Engineer: The target is a DUF1905 domain-containing protein.

Target sequence: MKSFEVKGKVWRYQGEGAWHFVYVPKDLSQRIKDATRNKKKVGFHFVKVKATIGKTSWNTTLFPTKDGPYLIAIKADVRHKENIAEGDAVKIDCKLL

Starting minibinder sequence: GRVREMYIQLDEDGIGAYLEVDDEIYEVEARNRREAIRALRRLIRRARREGKRDEARAARRLLRRVRRVRRYSIIPFSYYQ

A model of the two together, with the target as the first chain:
């Protein structure tokens, strides 16, 4: 696995920031974990990707969650360029880095 | 102003900390809080040596949050400078 597609609804984290996330589905998240496993690495499993929505690409990180799905954040300048808001359905093309 | 984005996760496998200042990404992955603090202190020292004052200040904010993170927490945070 070198690349994958994430489809999902944009939601806003209700914490201190205005983070906007999309869930990476649990089955896809497991495949990503399996493809990027480093047996000598202890602890956490961040996954670096180049993400693309529409015409805009940016480097970012998939964040693991307790229940299995990764989170992928859509930063403010990407949302502005692609006219993305909370509640929108988006397609994110990701390339493993 | 500059946007600083931070993320912290603590679980049974360890602690992950993430910092983005503009397009620069800094990540720490450690077995526990003490090791994460040590790694962040090294990041702060390096940023200072390289004259990256905004990055050093953002890393200090991240360090303060890593010290206070609860058992299994996700803490995304953004702020302007």
């Amino acid at each position: 696995m070198k690349s994958f597609e994430v489809k999902g609804k944009v939601w806003r984290y209700q914490g201190e920031g205005a983070w906007h996330f999309v869930y990476v589905p649990k089955d896809l998240s497991q495949r990503i974990k399996d493809a990027t496993r480093n047996k000598k690495k202890v602890g956490f499993h961040f996954v670096k990707v180049k993400a693309t929505i529409g015409k805009t690409s940016w480097n970012t990180t998939l964040f693991p969650t307790k229940d299995g799905p990764y989170l992928i954040a859509i930063k403010a300048d990407v949302r502005h360029k692609e006219n993305i808001a909370e509640g929108d359905a988006v397609k994110i093309d990701c390339k493993l880095l | 102003g500059r946007v600083r984005e931070m993320y912290i996760q603590l679980d049974e496998d360890g602690i992950g900390a993430y910092l983005e200042v503009d397009d620069e990404i800094y990540e720490v992955e450690a077995r526990n809080r003490r090791e994460a603090i040590r790694a962040l202190r090294r990041l702060i020292r390096r940023a200072r040596r390289e004259g990256k004052r905004d990055e050093a200040r953002a890393a200090r904010r991240l360090l303060r949050r890593v010290r206070r993170v609860r058992r299994y927490s996700i803490i995304p945070f953004s702020y302007y400078q």

Analyst: Nothing here is measured; all structures and effects on binding are computed predictions.

Engineer: Do the binder substitutions p.Ala30Lys and p.Pro76Val together reduce affinity for the target?

Analyst: Yes, predicted affinity decreases. The binder's Pro76 rests against target Tyr13, Trp19 and Phe21, while its Ala30 has no stable contact. The variant cannot be placed reliably on the target. Disturbing proline's fit among those rings is a plausible cause, but this step does not separate the two substitutions.

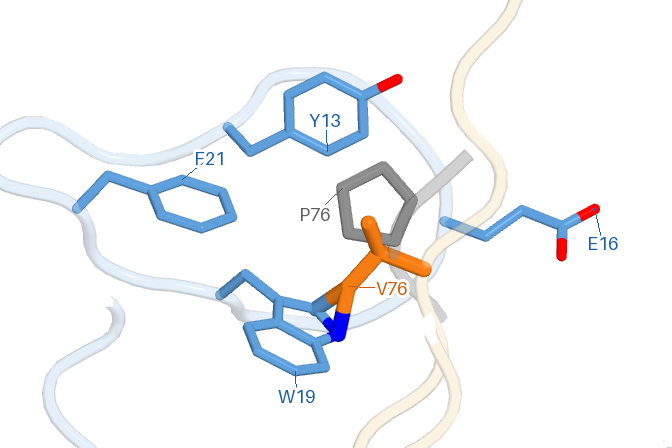
Binder p.Pro76Val is shown with the old side chain gray, the new one orange, and target Tyr13, Glu16, Trp19 and Phe21 blue. Dashes in these pictures mark polar contacts in a single prediction; the discussion ignores those that don't recur across predictions.

Engineer: Is the variant with p.Asp11Glu and p.Glu20Arg a poorer binder than the starting design?

Analyst: Yes, it is predicted to be poorer. Originally, binder Asp11 touches target Phe44, and binder Glu20 forms a salt bridge with target Lys75. Arginine could repel that lysine, though the variant's position is uncertain and either substitution may contribute.

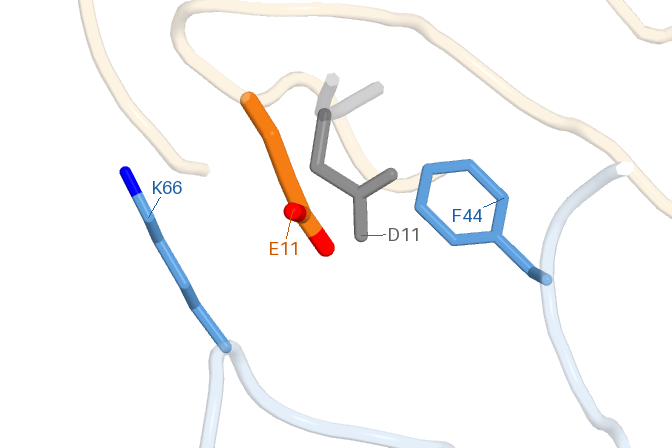
Binder p.Asp11Glu is shown with target Phe44 and Lys66.

Engineer: With p.Glu29Arg and p.Ile74Val, is binding tightened or loosened?

Analyst: Loosened, by the look of the prediction. Binder Glu29 pairs with target Lys41 and lies against Phe44 and Phe46, while binder Ile74 makes a backbone hydrogen bond to target Tyr13. No dependable arrangement emerges afterward. Reversing the charge beside a lysine may hurt, but the smaller valine could matter too.

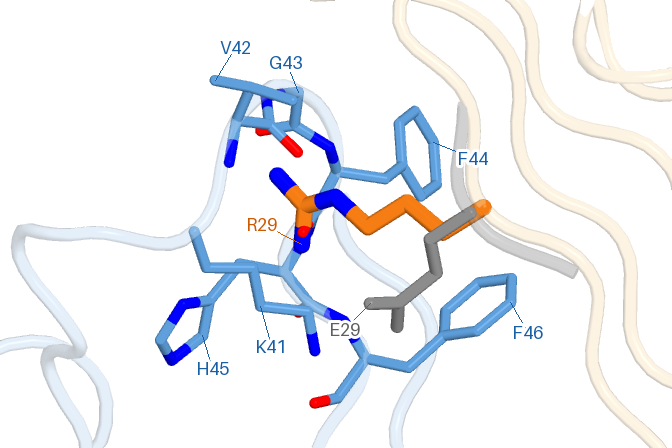
Binder p.Glu29Arg is overlaid on the earlier design's pose, near target Lys41, Phe44, His45 and Phe46.

Engineer: Relative to the starting design, would p.Pro76Lys alone be expected to raise or lower binding?

Analyst: Lower it, most likely. Proline offers a compact, rigid ring to target Tyr13, Trp19 and Phe21. With lysine, the binder has no convincing placement. A flexible, charged side chain probably suits this aromatic cluster poorly, and the backbone also loses proline's restraint.

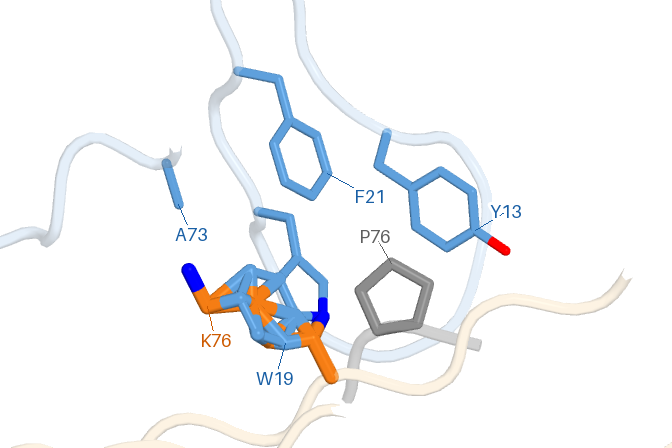
Binder p.Pro76Lys appears with target Tyr13, Trp19, Phe21 and Ala73.

Engineer: Does p.Glu27Ser reduce the binder's affinity?

Analyst: Yes, modelled affinity falls. Glu27, on the binder's third strand, lies against target Phe46 and Lys48, forms a salt bridge with that lysine and hydrogen-bonds to target Thr61. The variant's contacts are unresolved, but serine is probably too short to span this patch.

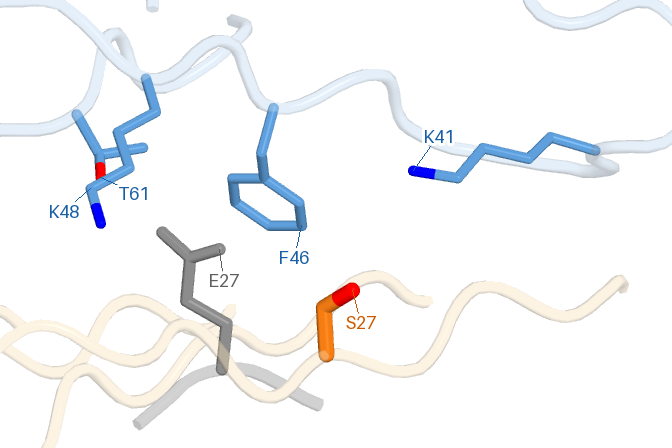
Binder p.Glu27Ser is shown with target Lys41, Phe46, Lys48 and Thr61.

Engineer: Is the p.Tyr7Leu variant a poorer binder than the starting design?

Analyst: No, it is predicted to be a better binder, and it becomes the best design so far. Tyr7, on the binder's first strand, contacts target Trp19 and Phe63. Leucine has no consistent contact at this step, but binder Tyr18 now reaches target Trp19. Removing a bulky ring may let the neighbouring strand settle against the target.

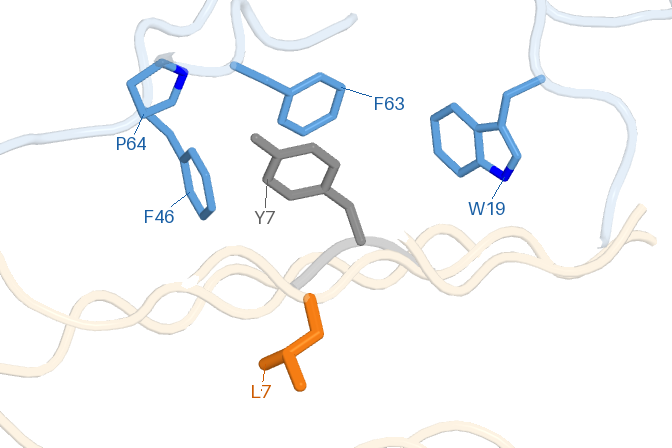
Binder p.Tyr7Leu appears with target Trp19, Phe46, Phe63 and Pro64.

Engineer: With p.Glu27Gly added to that design, is binding tightened or loosened?

Analyst: Greatly loosened, according to the prediction, so glutamate stays. Binder Glu27 here touches target Phe46 and Lys48 and hydrogen-bonds to Thr61, whereas the glycine variant finds no trustworthy position. Glycine removes the side chain altogether and tends to destabilize strands, and both effects could contribute.

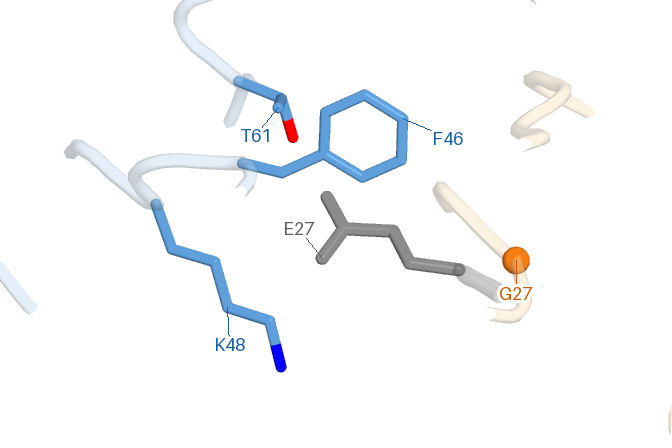
Binder p.Glu27Gly is overlaid on the earlier design's pose, beside target Phe46, Lys48 and Thr61.

Engineer: Relative to the best design so far, would p.Glu5Tyr with p.Ile74Met be expected to raise or lower binding?

Analyst: Raise it, most likely, and both are carried forward. In the preceding design, binder Ile74 has no lasting contact. Met74 makes a backbone hydrogen bond to target Tyr13 and nestles against Tyr13, Phe21 and Leu71. Binder position 5 only grazes target Trp19, before and after. Methionine's flexible, nonpolar reach looks the likelier explanation, though neither substitution is tested alone.

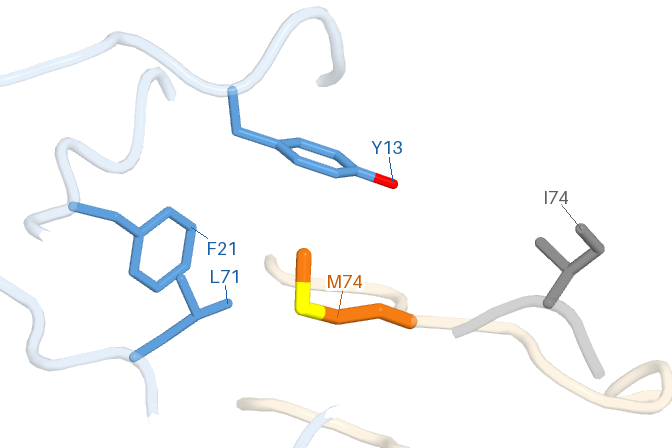
Binder p.Ile74Met is shown with target Tyr13, Phe21 and Leu71, with the old binder overlaid on the new pose.

Engineer: Do p.Glu27Asn and p.Glu29Ala together reduce affinity?

Analyst: Yes, predicted affinity drops sharply, and neither is kept. Beforehand, binder Glu27 engages target Phe46, Lys48 and Thr61, while binder Glu29 leans on target Phe46 and hydrogen-bonds to its backbone. The variant's binding geometry is uncertain. Shortening both side chains may leave that phenylalanine poorly covered, but their shares of the loss are unknown.

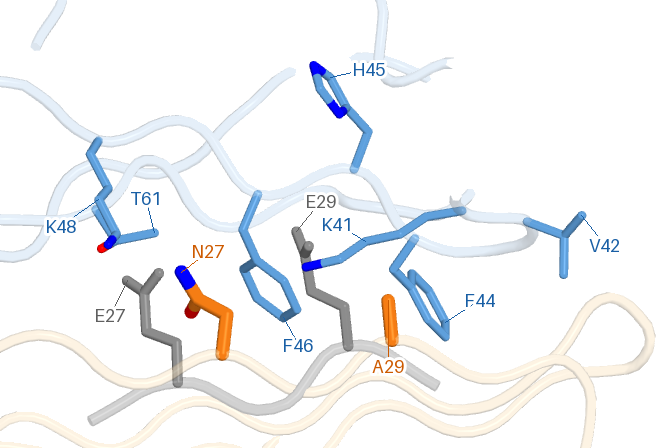
Binder p.Glu27Asn and p.Glu29Ala appear with target residues including Lys41, Phe44, Phe46, Lys48 and Thr61.

Engineer: Is the p.Glu27Leu variant a poorer binder than the best design so far?

Analyst: No, it is modelled as a better binder and is carried forward. Leucine gives up the salt bridge to target Lys48 and the hydrogen bond to Thr61, yet sits against both residues and Phe46. Elsewhere, binder Tyr5 gains contact with target Trp19 and Lys75 and a hydrogen bond to the Ala76 backbone. Binder Arg4 and Met6 lose their packing against target Trp19, and the arginine also leaves target Lys75.

Set beside serine, glycine and asparagine, this suggests that binder position 27 needs enough hydrocarbon to cover the patch and can do without charge. Glutamate's stem supplies some, and leucine supplies more.

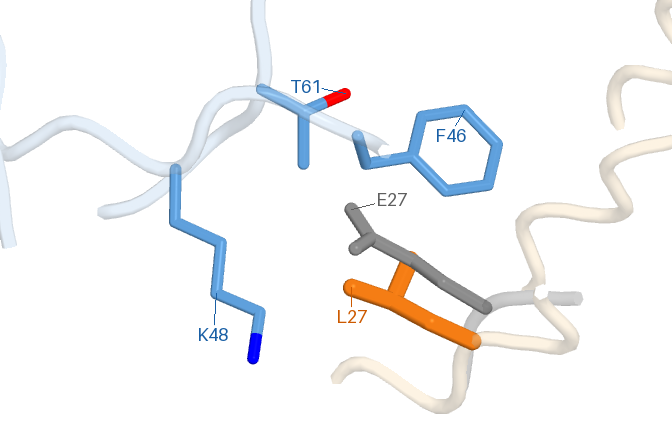
Binder p.Glu27Leu is shown with target Phe46, Lys48 and Thr61.

Engineer: With p.Ile15Phe, is binding tightened or loosened?

Analyst: Loosened, going by the prediction, so isoleucine stays. Either side chain merely brushes target Phe44. Farther away, binder Tyr5 loses its hold on target Trp19, Lys75 and Ala76, while binder Arg4 and Met6 regain their earlier contacts. That shift may explain the loss; the local contacts do not.

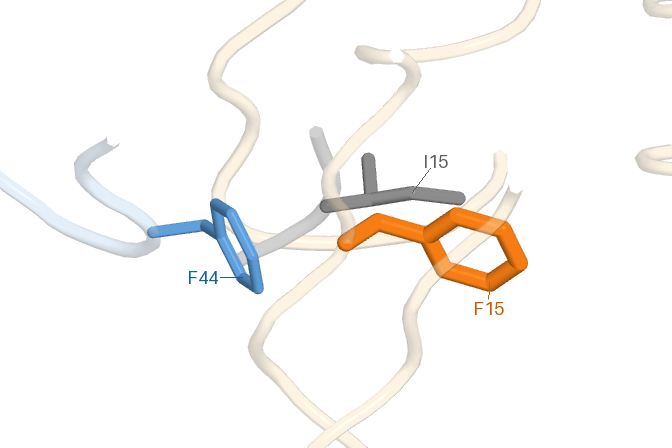
Binder p.Ile15Phe appears beside target Phe44.

Engineer: Would p.Met6Ala with p.Asp11Ala be expected to raise or lower binding, relative to the best design so far?

Analyst: Lower it, most likely, and the pair is dropped. Binder Met6 lightly touches target Trp19, and binder Asp11 meets target Phe44; neither alanine holds a contact. The backbone hydrogen bond between binder Ala30 and target Phe44 also disappears, as does contact between binder Pro76 and target Phe21. Trimming the first strand in two places may alter how the binder sits.

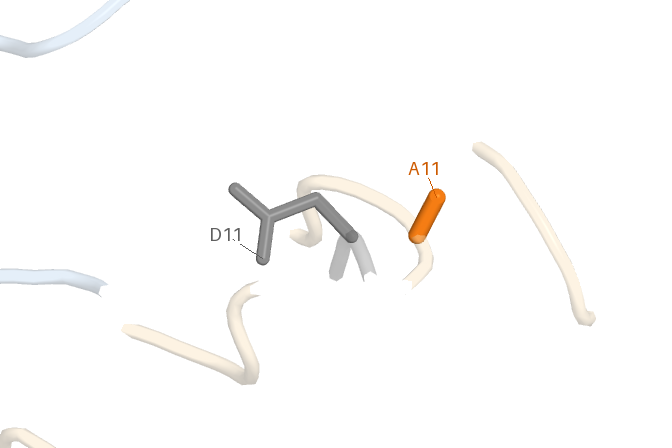
Binder p.Asp11Ala is shown with the old binder overlaid on the new pose and no target residue close enough to draw.

Engineer: Does p.Asp11Ala paired with p.Arg4Val reduce affinity?

Analyst: No, computed affinity increases, giving a new best design so far. This time binder Ala11 keeps the contact with target Phe44, and binder Asp13 gains one with target Gly43. Binder Glu29 loses its salt bridge to target Lys41, and binder Ala30 its backbone bond to target Phe44. Neither arginine nor valine at binder position 4 engages the target consistently, so the contacts do not readily explain the gain. Valine's preference for strands might help, but neither substitution can take the credit alone.

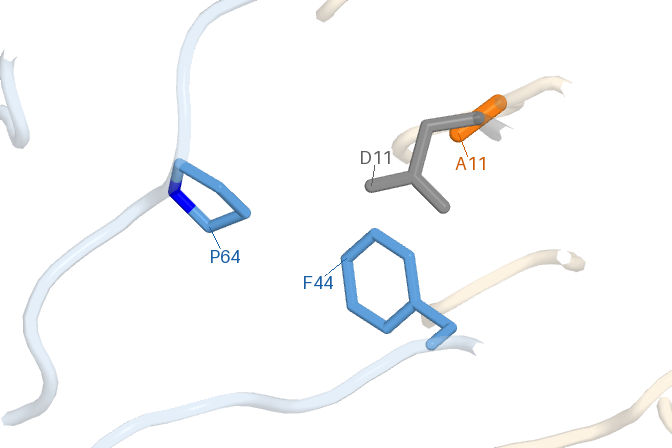
Binder p.Asp11Ala appears with target Phe44 and Pro64.

Engineer: Is a variant adding only p.Pro76Val a poorer binder than that design?

Analyst: Yes, a poorer one in the prediction, so proline remains. Valine touches the same target rings, Tyr13, Trp19 and Phe21. Binder Tyr72 gains contact with target Lys66, but binder Ser78 loses its hydrogen bond to the backbone of target Gly17. Proline may therefore help shape this stretch of the binder as well as fill the aromatic site.

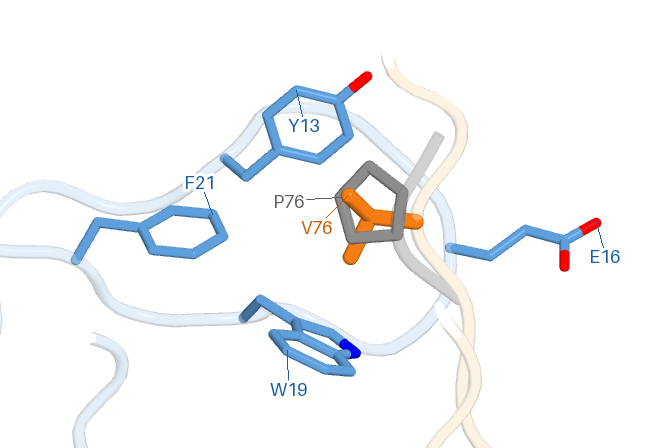
Binder p.Pro76Val is shown with target Tyr13, Glu16, Trp19 and Phe21.

Engineer: With p.Tyr18Ser, is binding tightened or loosened?

Analyst: Predicted binding is much looser, and tyrosine is retained. From the binder's second strand, Tyr18 spans target Trp19, Phe46, Thr61 and Phe63. Serine misses the tryptophan and scarcely reaches the others. Binder Gln9 also loses target Phe63, and binder Asp23 loses its salt bridge to target Lys75. That aspartate escapes the like charge of target Asp77, and binder Glu20 gains hydrogen bonds to target Thr60 and the Thr61 backbone, but these apparently cannot replace a large ring on an aromatic surface.

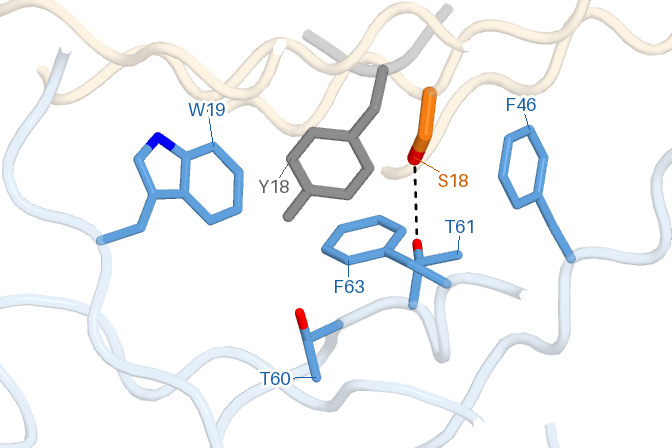
Binder p.Tyr18Ser appears with target Trp19, Phe46, Thr60, Thr61 and Phe63.

Engineer: Relative to the best design so far, would p.Phe77Tyr be expected to raise or lower binding?

Analyst: Neither; predicted binding is about the same, and phenylalanine stays. Both residues lie against target Glu16 and make a backbone hydrogen bond to target Trp19. The added hydroxyl seems to offer little.

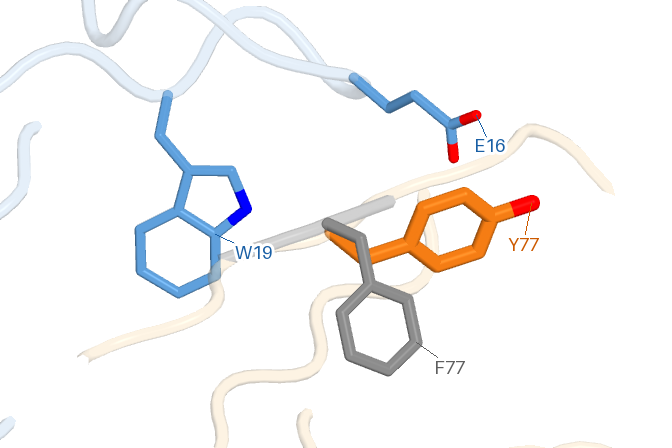
Binder p.Phe77Tyr is shown with target Glu16 and Trp19.

Engineer: Which design is best overall?

Analyst: The one carrying p.Arg4Val, p.Glu5Tyr, p.Tyr7Leu, p.Asp11Ala, p.Glu27Leu and p.Ile74Met. It is predicted to bind far better than the start, with a confidently modelled interface.

Final sequence: GRVVYMLIQLAEDGIGAYLEVDDEIYLVEARNRREAIRALRRLIRRARREGKRDEARAARRLLRRVRRVRRYSMIPFSYYQ

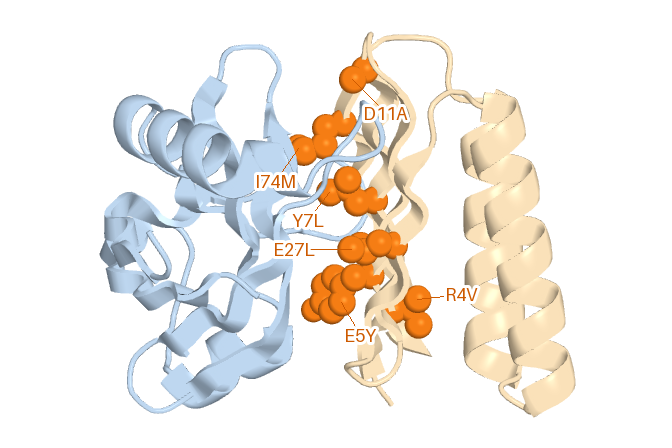
The whole final complex shows the target in pale blue and the binder in pale orange, with side chains that differ from the start as orange spheres.

Engineer: What does this target want from a binder?

Analyst: The predictions favor well-fitted nonpolar cover for its aromatic residues. The clearest evidence is for a large ring at binder position 18, facing target Trp19, Phe46 and Phe63; leucine at binder position 27, against target Phe46, Lys48 and Thr61; and proline at binder position 76, among target Tyr13, Trp19 and Phe21. Leucine is preferred to tyrosine at binder position 7, where it ends up touching target Trp19 and Phe63. Binder Tyr5 and Met74 are favored as a pair, as are Val4 and Ala11, while position 77 accepts phenylalanine or tyrosine.

Polar contacts surround these, though their individual worth is untested. Binder Glu20 and Asp23 pair with target Lys75, binder Asp13 with target Lys40, and binder Arg65 with target Glu16. Binder Gln9, Glu29 and Ser78 hydrogen-bond to the target's backbone.

On the binder, the predictions disfavor small side chains at 18 or 27, valine or lysine at 76, and phenylalanine at 15. More tentatively, since the evidence comes from paired substitutions, they also disfavor turning the glutamates at 20 and 29 into arginines near the target's lysines.